Client: The target is a DUF222 domain-containing protein from Gordonia, possibly just one domain of it: MTNVELPDNPLDLVRLQDEVAQKLAAVSLAGLSDRELLVASEVNERSNRRGVGVDARLFAEVSQRGAYRLAGSQMPGKYLEGQLRLSARARKQRTDAALSLSSLVAFSGEPLEPILPATATAVADGDLSLDHVAEIVDVIDAIP

The starting design is a 66-residue minibinder: SLRDLNIEIASRIAASGKVPEALQLPQDFAAEMGDALDSDEPATFRRFFSFLRFLRRFLRRQRRQQ

The two are predicted to dock like this:
Amino acid sequence: MTNVELPDNPLDLVRLQDEVAQKLAAVSLAGLSDRELLVASEVNERSNRRGVGVDARLFAEVSQRGAYRLAGSQMPGKYLEGQLRLSARARKQRTDAALSLSSLVAFSGEPLEPILPATATAVADGDLSLDHVAEIVDVIDAIP
Amino acid sequence: SLRDLNIEIASRIAASGKVPEALQLPQDFAAEMGDALDSDEPATFRRFFSFLRFLRRFLRRQRRQQ
């Protein structure tokens, strides 16, 4: 029943995601039963949580390649604050997530396993919010 | 899964080689969580993160004592 073909290009996917979000922001929820409303809330939450991993991968690439310089930023954190308009707390959380969940950490170059692979898997599955990731990272950082 | 998350954190604690035996007192809760960590129940999820907050505070206090 779901025969929609999705593009393989990541920019096309992000743009499609945004188009869906724009439509969702405009549609009336009045036709949903209470049960359907709860299902929609749960599905939307899981979708948002999968986005934590996407955000981490995007920022890790922006940082590693120095792409933030094209946006006029001198440092990766300035890109998050200046171009993406993140709060200082969100900047810290997104930076920590990128370092812990992405495949960019190993100086050997290959293979680039995440620092926290079980956490990265849970994020990709939509099981953890950014706040949950931040709590995990804080525990890891506390280990002497 | 919560079990996998717990193993990941526990492995990092073990790999440190510097976490004292005093931390093992909170492990009674972690041992009980081990049986429950295969559950997807919201209460188990909440208890897991409550334990992580406790563990973070405990580890930070241990570092100050050294």

How does it sit on the target?

Consultant: All structures and binding effects here are computational estimates, which only experiments could confirm. The binder lays its first and third helices against a mostly helical patch at the target's C-terminal end. Residues numbered above 100 are the target's, and the rest are the binder's.

On the first helix, Leu5 rests against Ala118, Thr119 and Leu128, Glu8 hydrogen-bonds to Ala118 and Thr119, and Arg12 and Ile13 reach Ile140 and Ile143, respectively. On the third, Phe45 and Phe49 cover Leu128 and His132, Leu52 and Leu55 meet Val139, and Leu59 lies against Ala142 and Ile143. Arg53 forms a salt bridge with Glu135.

Client: What does Ser16Gly do in the binder's first helix?

Consultant: It is predicted to impair binding severely. Ser16 only grazes the target's Ile143 and Pro144, yet with glycine there is no reliable bound arrangement. Glycine removes the side chain and tends to loosen helices, and either effect could be responsible.

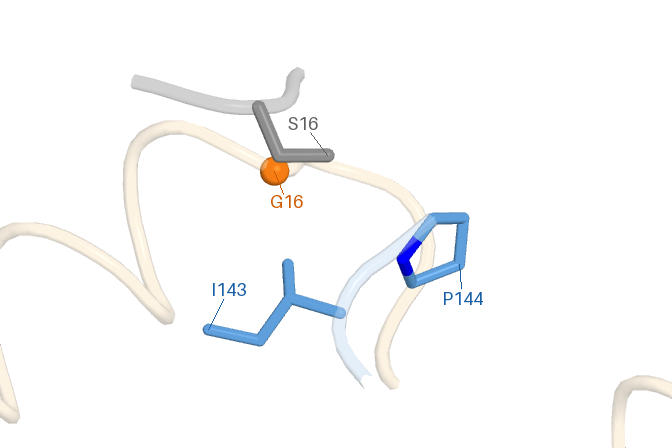
Ser16Gly near the target's Ile143 and Pro144, with the old side chain gray, the new one orange and target residues blue. In every panel, a dashed line is a polar contact in that particular model; the text counts only contacts that most of the models share.

Client: And Leu59Met, in the third helix?

Consultant: That variant is predicted to bind far worse. Leu59 sits against the target's Ala142 and Ile143, while the methionine version cannot be placed with confidence. Both residues are hydrophobic, so leucine's branched, less flexible shape may be what suits this spot.

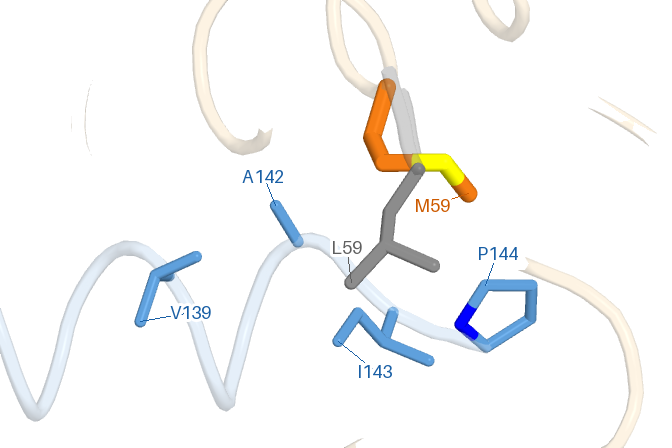
Leu59Met with the target's Val139, Ala142, Ile143 and Pro144.

Client: How does Ile9Gln fare?

Consultant: It is predicted to diminish binding sharply. Ile9 lightly brushes the target's Val139, Ile140 and Ile143, and glutamine leaves the binding mode uncertain. Those neighbors are all nonpolar, so an amide would probably give up water without finding hydrogen-bond partners.

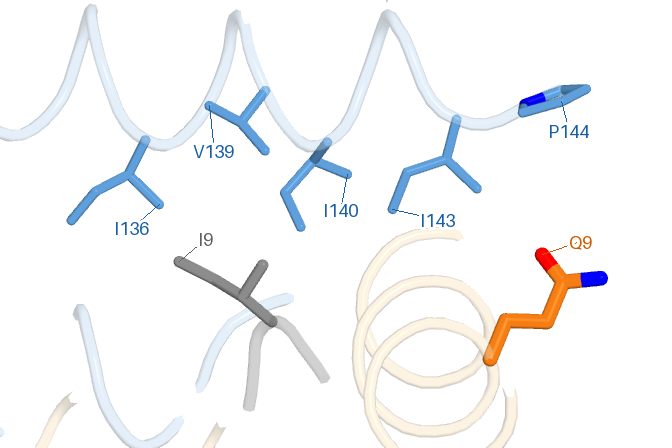
Ile9Gln laid onto the earlier design's pose, with the target's Ile136, Val139, Ile140, Ile143 and Pro144.

Client: What about Leu5Trp?

Consultant: This mutation is predicted to impair binding greatly. Leucine nestles against the target's Ala118, Thr119 and Leu128, but no dependable complex emerges with tryptophan. Its double ring is probably too large for the space.

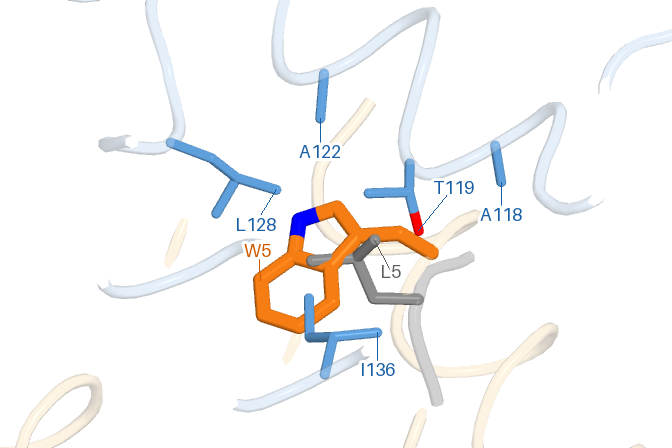
Leu5Trp among the target's Ala118, Thr119, Ala122, Leu128 and Ile136.

Client: What happens with Phe49Thr?

Consultant: The design is predicted to bind much worse. Phe49 spreads across the target's Leu128, His132, Glu135 and Ile136, and with threonine the binder has no well-defined position. A short, partly polar side chain presumably cannot cover the surface that the ring does.

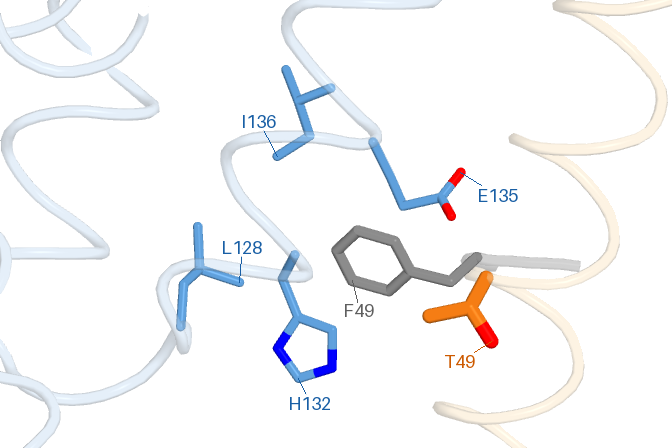
Phe49Thr facing the target's Leu128, His132, Glu135 and Ile136.

Client: How about Leu5Phe?

Consultant: It is predicted to diminish binding heavily. The ring keeps leucine's contacts with the target's Thr119 and Leu128, and trades Ala118 for Ile136. Elsewhere, binder Leu2 reaches Asp127, Ile9 reaches Ile136 and Arg56 forms a salt bridge with Asp138, but Ile13 loses Ile143 and Leu55 loses Val139. The extra bulk may shift the binder at the expense of that hydrophobic packing.

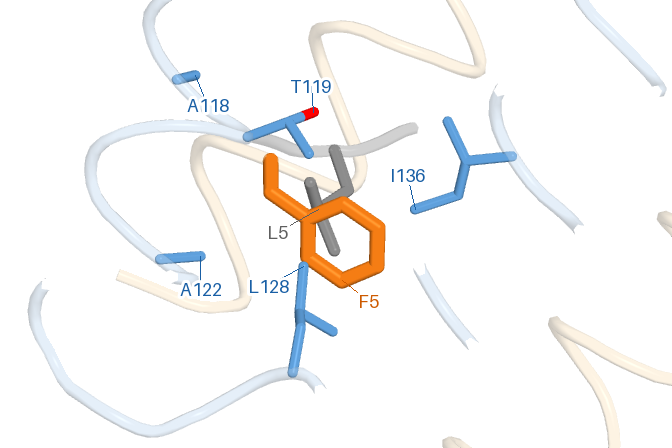
Leu5Phe with the target's Ala118, Thr119, Ala122, Leu128 and Ile136.

Client: What is the outlook for Leu55Lys, in the third helix?

Consultant: The variant is predicted to bind far worse. Leu55 leans on the target's Val139, whereas lysine yields no trustworthy docking. Valine offers nothing to offset a positive charge, which makes it a likely mismatch. The starting design is still the current lead.

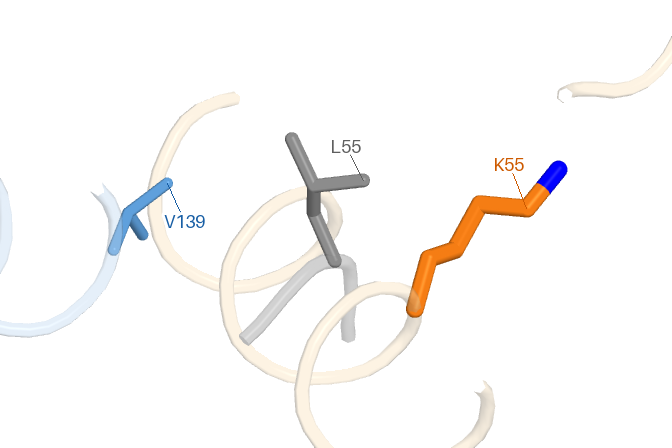
Ser-free text aside, Leu55Lys is laid onto the earlier design's pose beside the target's Val139.

Client: What does Ser16Leu do?

Consultant: It is predicted to boost binding. Where serine only skims the target's Ile143 and Pro144, leucine packs properly against Ile143, although binder Arg53 stops packing against Glu135. A nonpolar, helix-friendly side chain plausibly covers the isoleucine better, which also fits the poor result with glycine. This variant becomes the current lead, and Leu16 is carried forward.

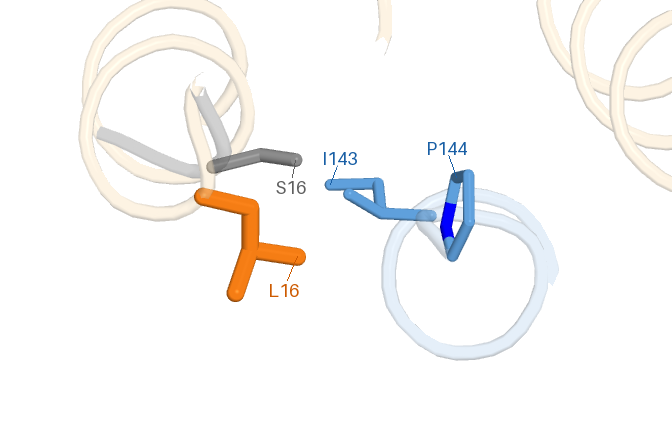
Ser16Leu beside the target's Ile143 and Pro144.

Client: On that background, how does Ile9Trp fare?

Consultant: It is predicted to impair binding severely. In the current lead, Ile9 makes only glancing contact with the target's Val139 and Ile140, and tryptophan leaves the complex unresolved. Light contact need not mean spare room. Taken with glutamine, this suggests the position needs a side chain that is both nonpolar and modest in size.

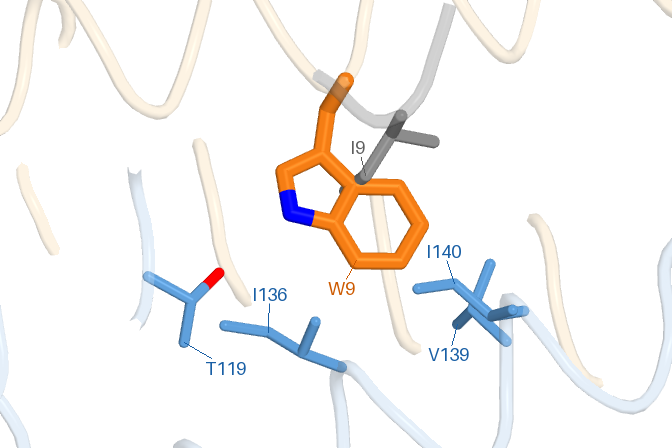
Ile9Trp near the target's Thr119, Ile136, Val139 and Ile140.

Client: And Leu55Trp?

Consultant: That is predicted to bind much worse than the current lead. Tryptophan keeps leucine's contact with the target's Val139 and adds Ile143. Binder Glu8 also gains Pro117, Ile9 gains Ile136, and Arg53 packs against Glu135 again. These gains do not explain the decline. With the lysine result, the inference is that leucine's size matters here as well as its nonpolar character.

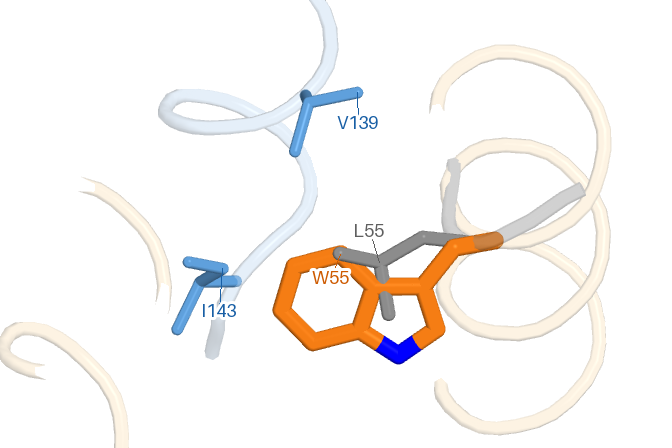
Leu55Trp with the target's Val139 and Ile143.

Client: What about Pro26Ala, in the second helix?

Consultant: This mutation is predicted to improve binding. Neither residue touches the target consistently, so the contacts offer no explanation. Alanine restores a backbone hydrogen-bond donor and favors helices, so it may steady the binder's own fold. The current lead now carries both Ser16Leu and Pro26Ala.

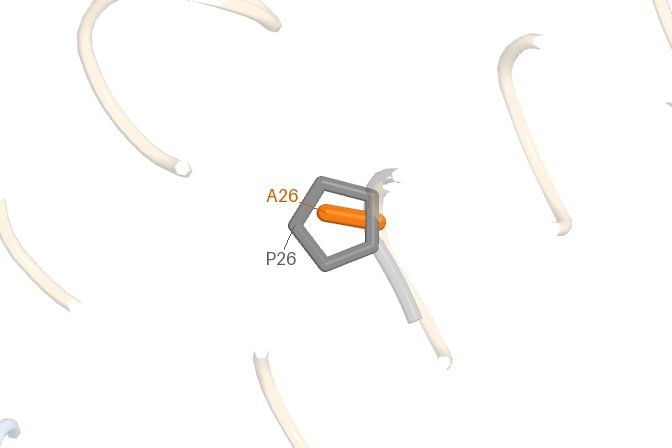
Pro26Ala, with no target residue close enough to be drawn.

Client: How does Met33Asp do in that same helix?

Consultant: It is predicted to diminish binding. Neither methionine nor aspartate makes lasting contact with the target, so the cause is probably indirect. Aspartate is charged and a poor helix former, and it could unsettle the structure supporting the two binding helices.

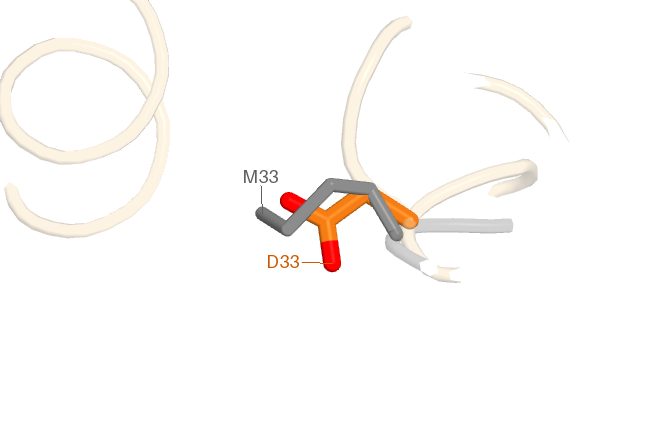
Met33Asp, with no target residue near enough to appear.

Client: What happens with Glu8Ala, in the first helix?

Consultant: The variant is predicted to bind worse. Glu8 lies against the target's Leu116 and Ala118, and hydrogen-bonds to the backbone of Ala118 and Thr119 and to the Thr119 side chain. Alanine retains only a faint touch on Ala118. Binder Arg12 gains a hydrogen bond to the Ile115 backbone and contact with Ile143, but that apparently does not replace the glutamate's network.

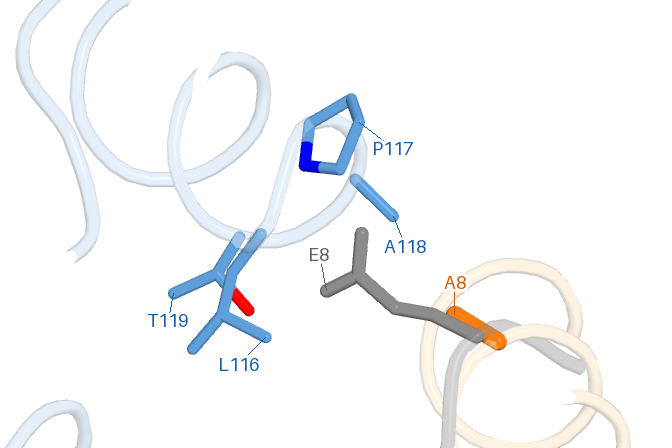
Glu8Ala beside the target's Leu116, Pro117, Ala118 and Thr119.

Client: And Arg12Leu?

Consultant: It is predicted to leave binding about the same. Arginine and leucine both rest on the target's Ile140, and in the variant binder Ile9 settles against it too. Arginine's hydrocarbon stem seems to do the work here, and leucine can supply a similar surface. The current lead keeps Arg12.

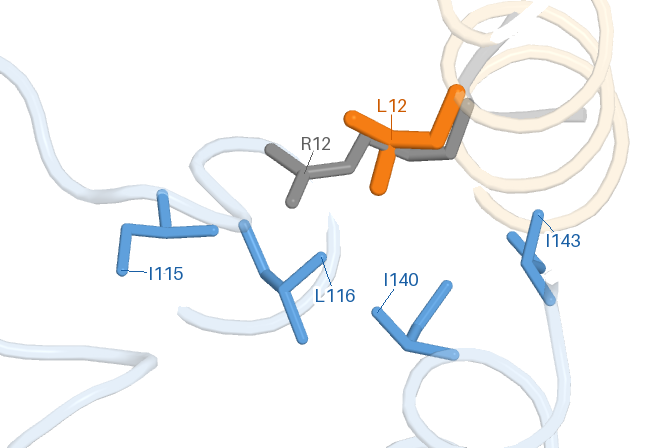
Arg12Leu with the target's Ile115, Leu116, Ile140 and Ile143.

Client: What does Leu5Asp do?

Consultant: It is predicted to impair binding drastically. In the current lead, Leu5 fits among the target's Ala118, Thr119, Leu128 and Ile136, while aspartate gives no credible bound structure. Burying a charge in that mostly nonpolar site is likely costly. Together with the two aromatic variants, this points to a hydrophobic side chain of about leucine's size.

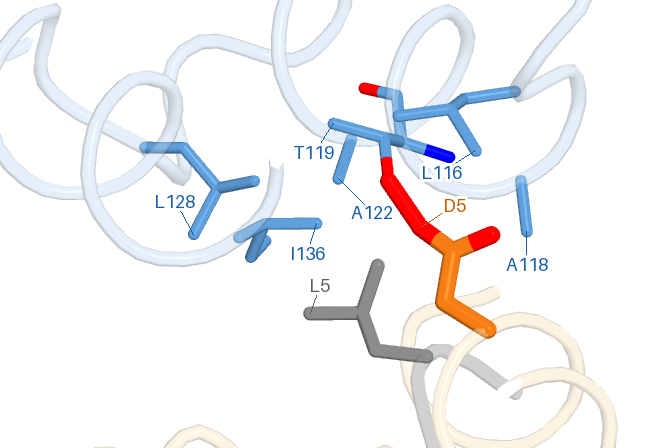
Leu5Asp among the target's Leu116, Ala118, Thr119, Ala122, Leu128 and Ile136.

Client: How about Glu8Asn?

Consultant: This variant is predicted to bind far worse. Asparagine still touches the target's Leu116 and Ala118, and binder Ile9 picks up Ile140, but glutamate's hydrogen bonds to Ala118 and Thr119 vanish. As with alanine, a shorter, neutral side chain seems unable to make them. The contacts do not show why the drop is larger here, though asparagine's weaker helix preference could contribute.

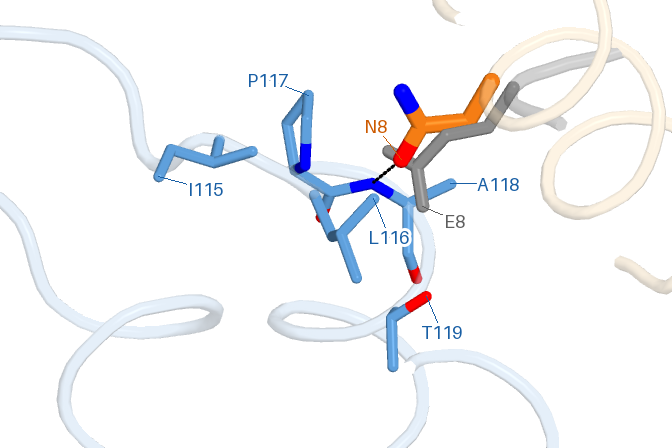
Glu8Asn beside the target's Ile115, Leu116, Pro117, Ala118 and Thr119.

Client: What is the effect of Arg56Ser, in the third helix?

Consultant: Binding is predicted to stay roughly level. In the current lead, Arg56 lies against the target's Asp138 and Val139 and forms a salt bridge with Asp138. Serine keeps the Val139 contact and hydrogen-bonds to Asp138. Meanwhile, binder Arg60 takes over the salt bridge and bonds to the Asp138 backbone, and Leu52 gains Ile136. That compensation may explain the even result. Arg56 stays.

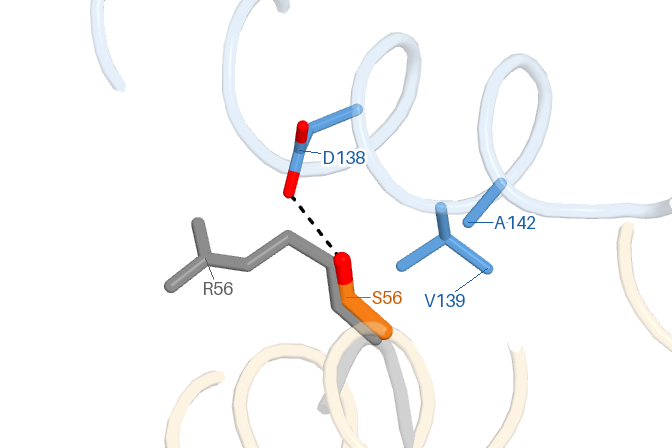
Arg56Ser with the target's Asp138, Val139 and Ala142.

Client: And Asp4Asn, near the binder's N-terminus?

Consultant: It is predicted to make little difference to binding. Aspartate and asparagine each just brush the target's Ala118, so the charge at this edge position appears unimportant. The current lead keeps Asp4.

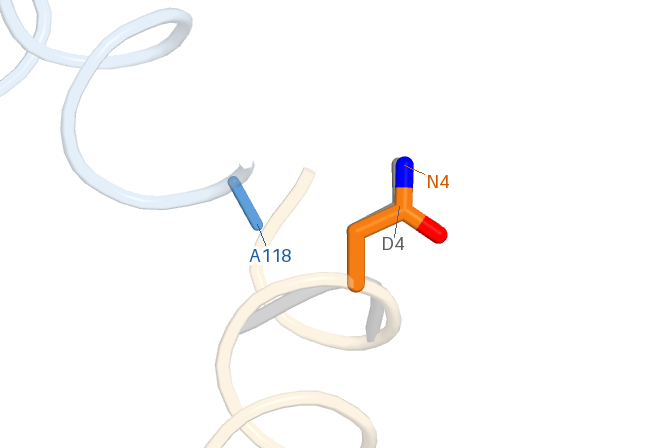
Asp4Asn near the target's Ala118.

Client: Which design comes out best overall?

Consultant: The one combining Ser16Leu and Pro26Ala. It has a confidently modelled interface and is predicted to bind far better than the starting design.

Its sequence is: SLRDLNIEIASRIAALGKVPEALQLAQDFAAEMGDALDSDEPATFRRFFSFLRFLRRFLRRQRRQQ

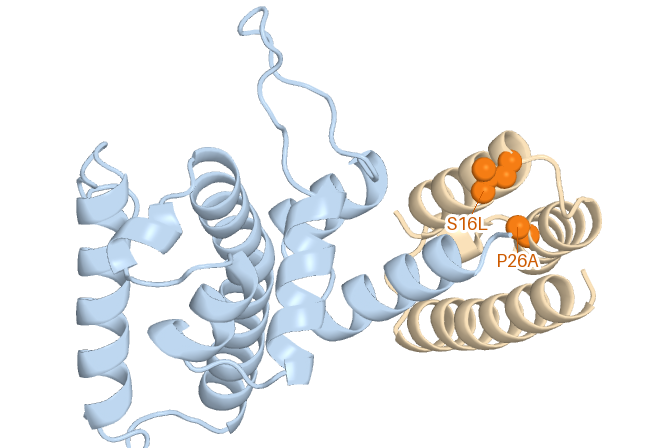
The whole final complex, with the target pale blue, the binder pale orange and the side chains that differ from the start as orange spheres.

Client: So what does this target want from a binder?

Consultant: The predictions favor two helices presenting closely fitted hydrophobic side chains. On the first, that means leucine at position 5 against the target's Ala118, Thr119, Leu128 and Ile136, isoleucine at 9 near Val139 and Ile140, and leucine at 16 against Ile143. On the third, it means phenylalanine at 49 over Leu128, His132, Glu135 and Ile136, leucine at 55 on Val139, and leucine at 59 on Ala142 and Ile143. The main polar preference is glutamate at 8, hydrogen-bonding to Ala118 and Thr119.

Binder Ile13, Val19, Phe45, Leu52, Arg53 and Arg63 also contact the target, but no variant tests them. Positions 4, 12 and 56 tolerate the one substitution tried at each. Away from the interface, the predictions prefer alanine to proline at 26, and methionine to aspartate at 33.

They argue against large aromatic rings or polar and charged groups at 5, 9 and 55, shorter side chains at 8 and 49, glycine at 16 and methionine at 59. Extra contacts alone are no guide, because what the predictions appear to reward is a side chain that matches its site in both size and chemistry.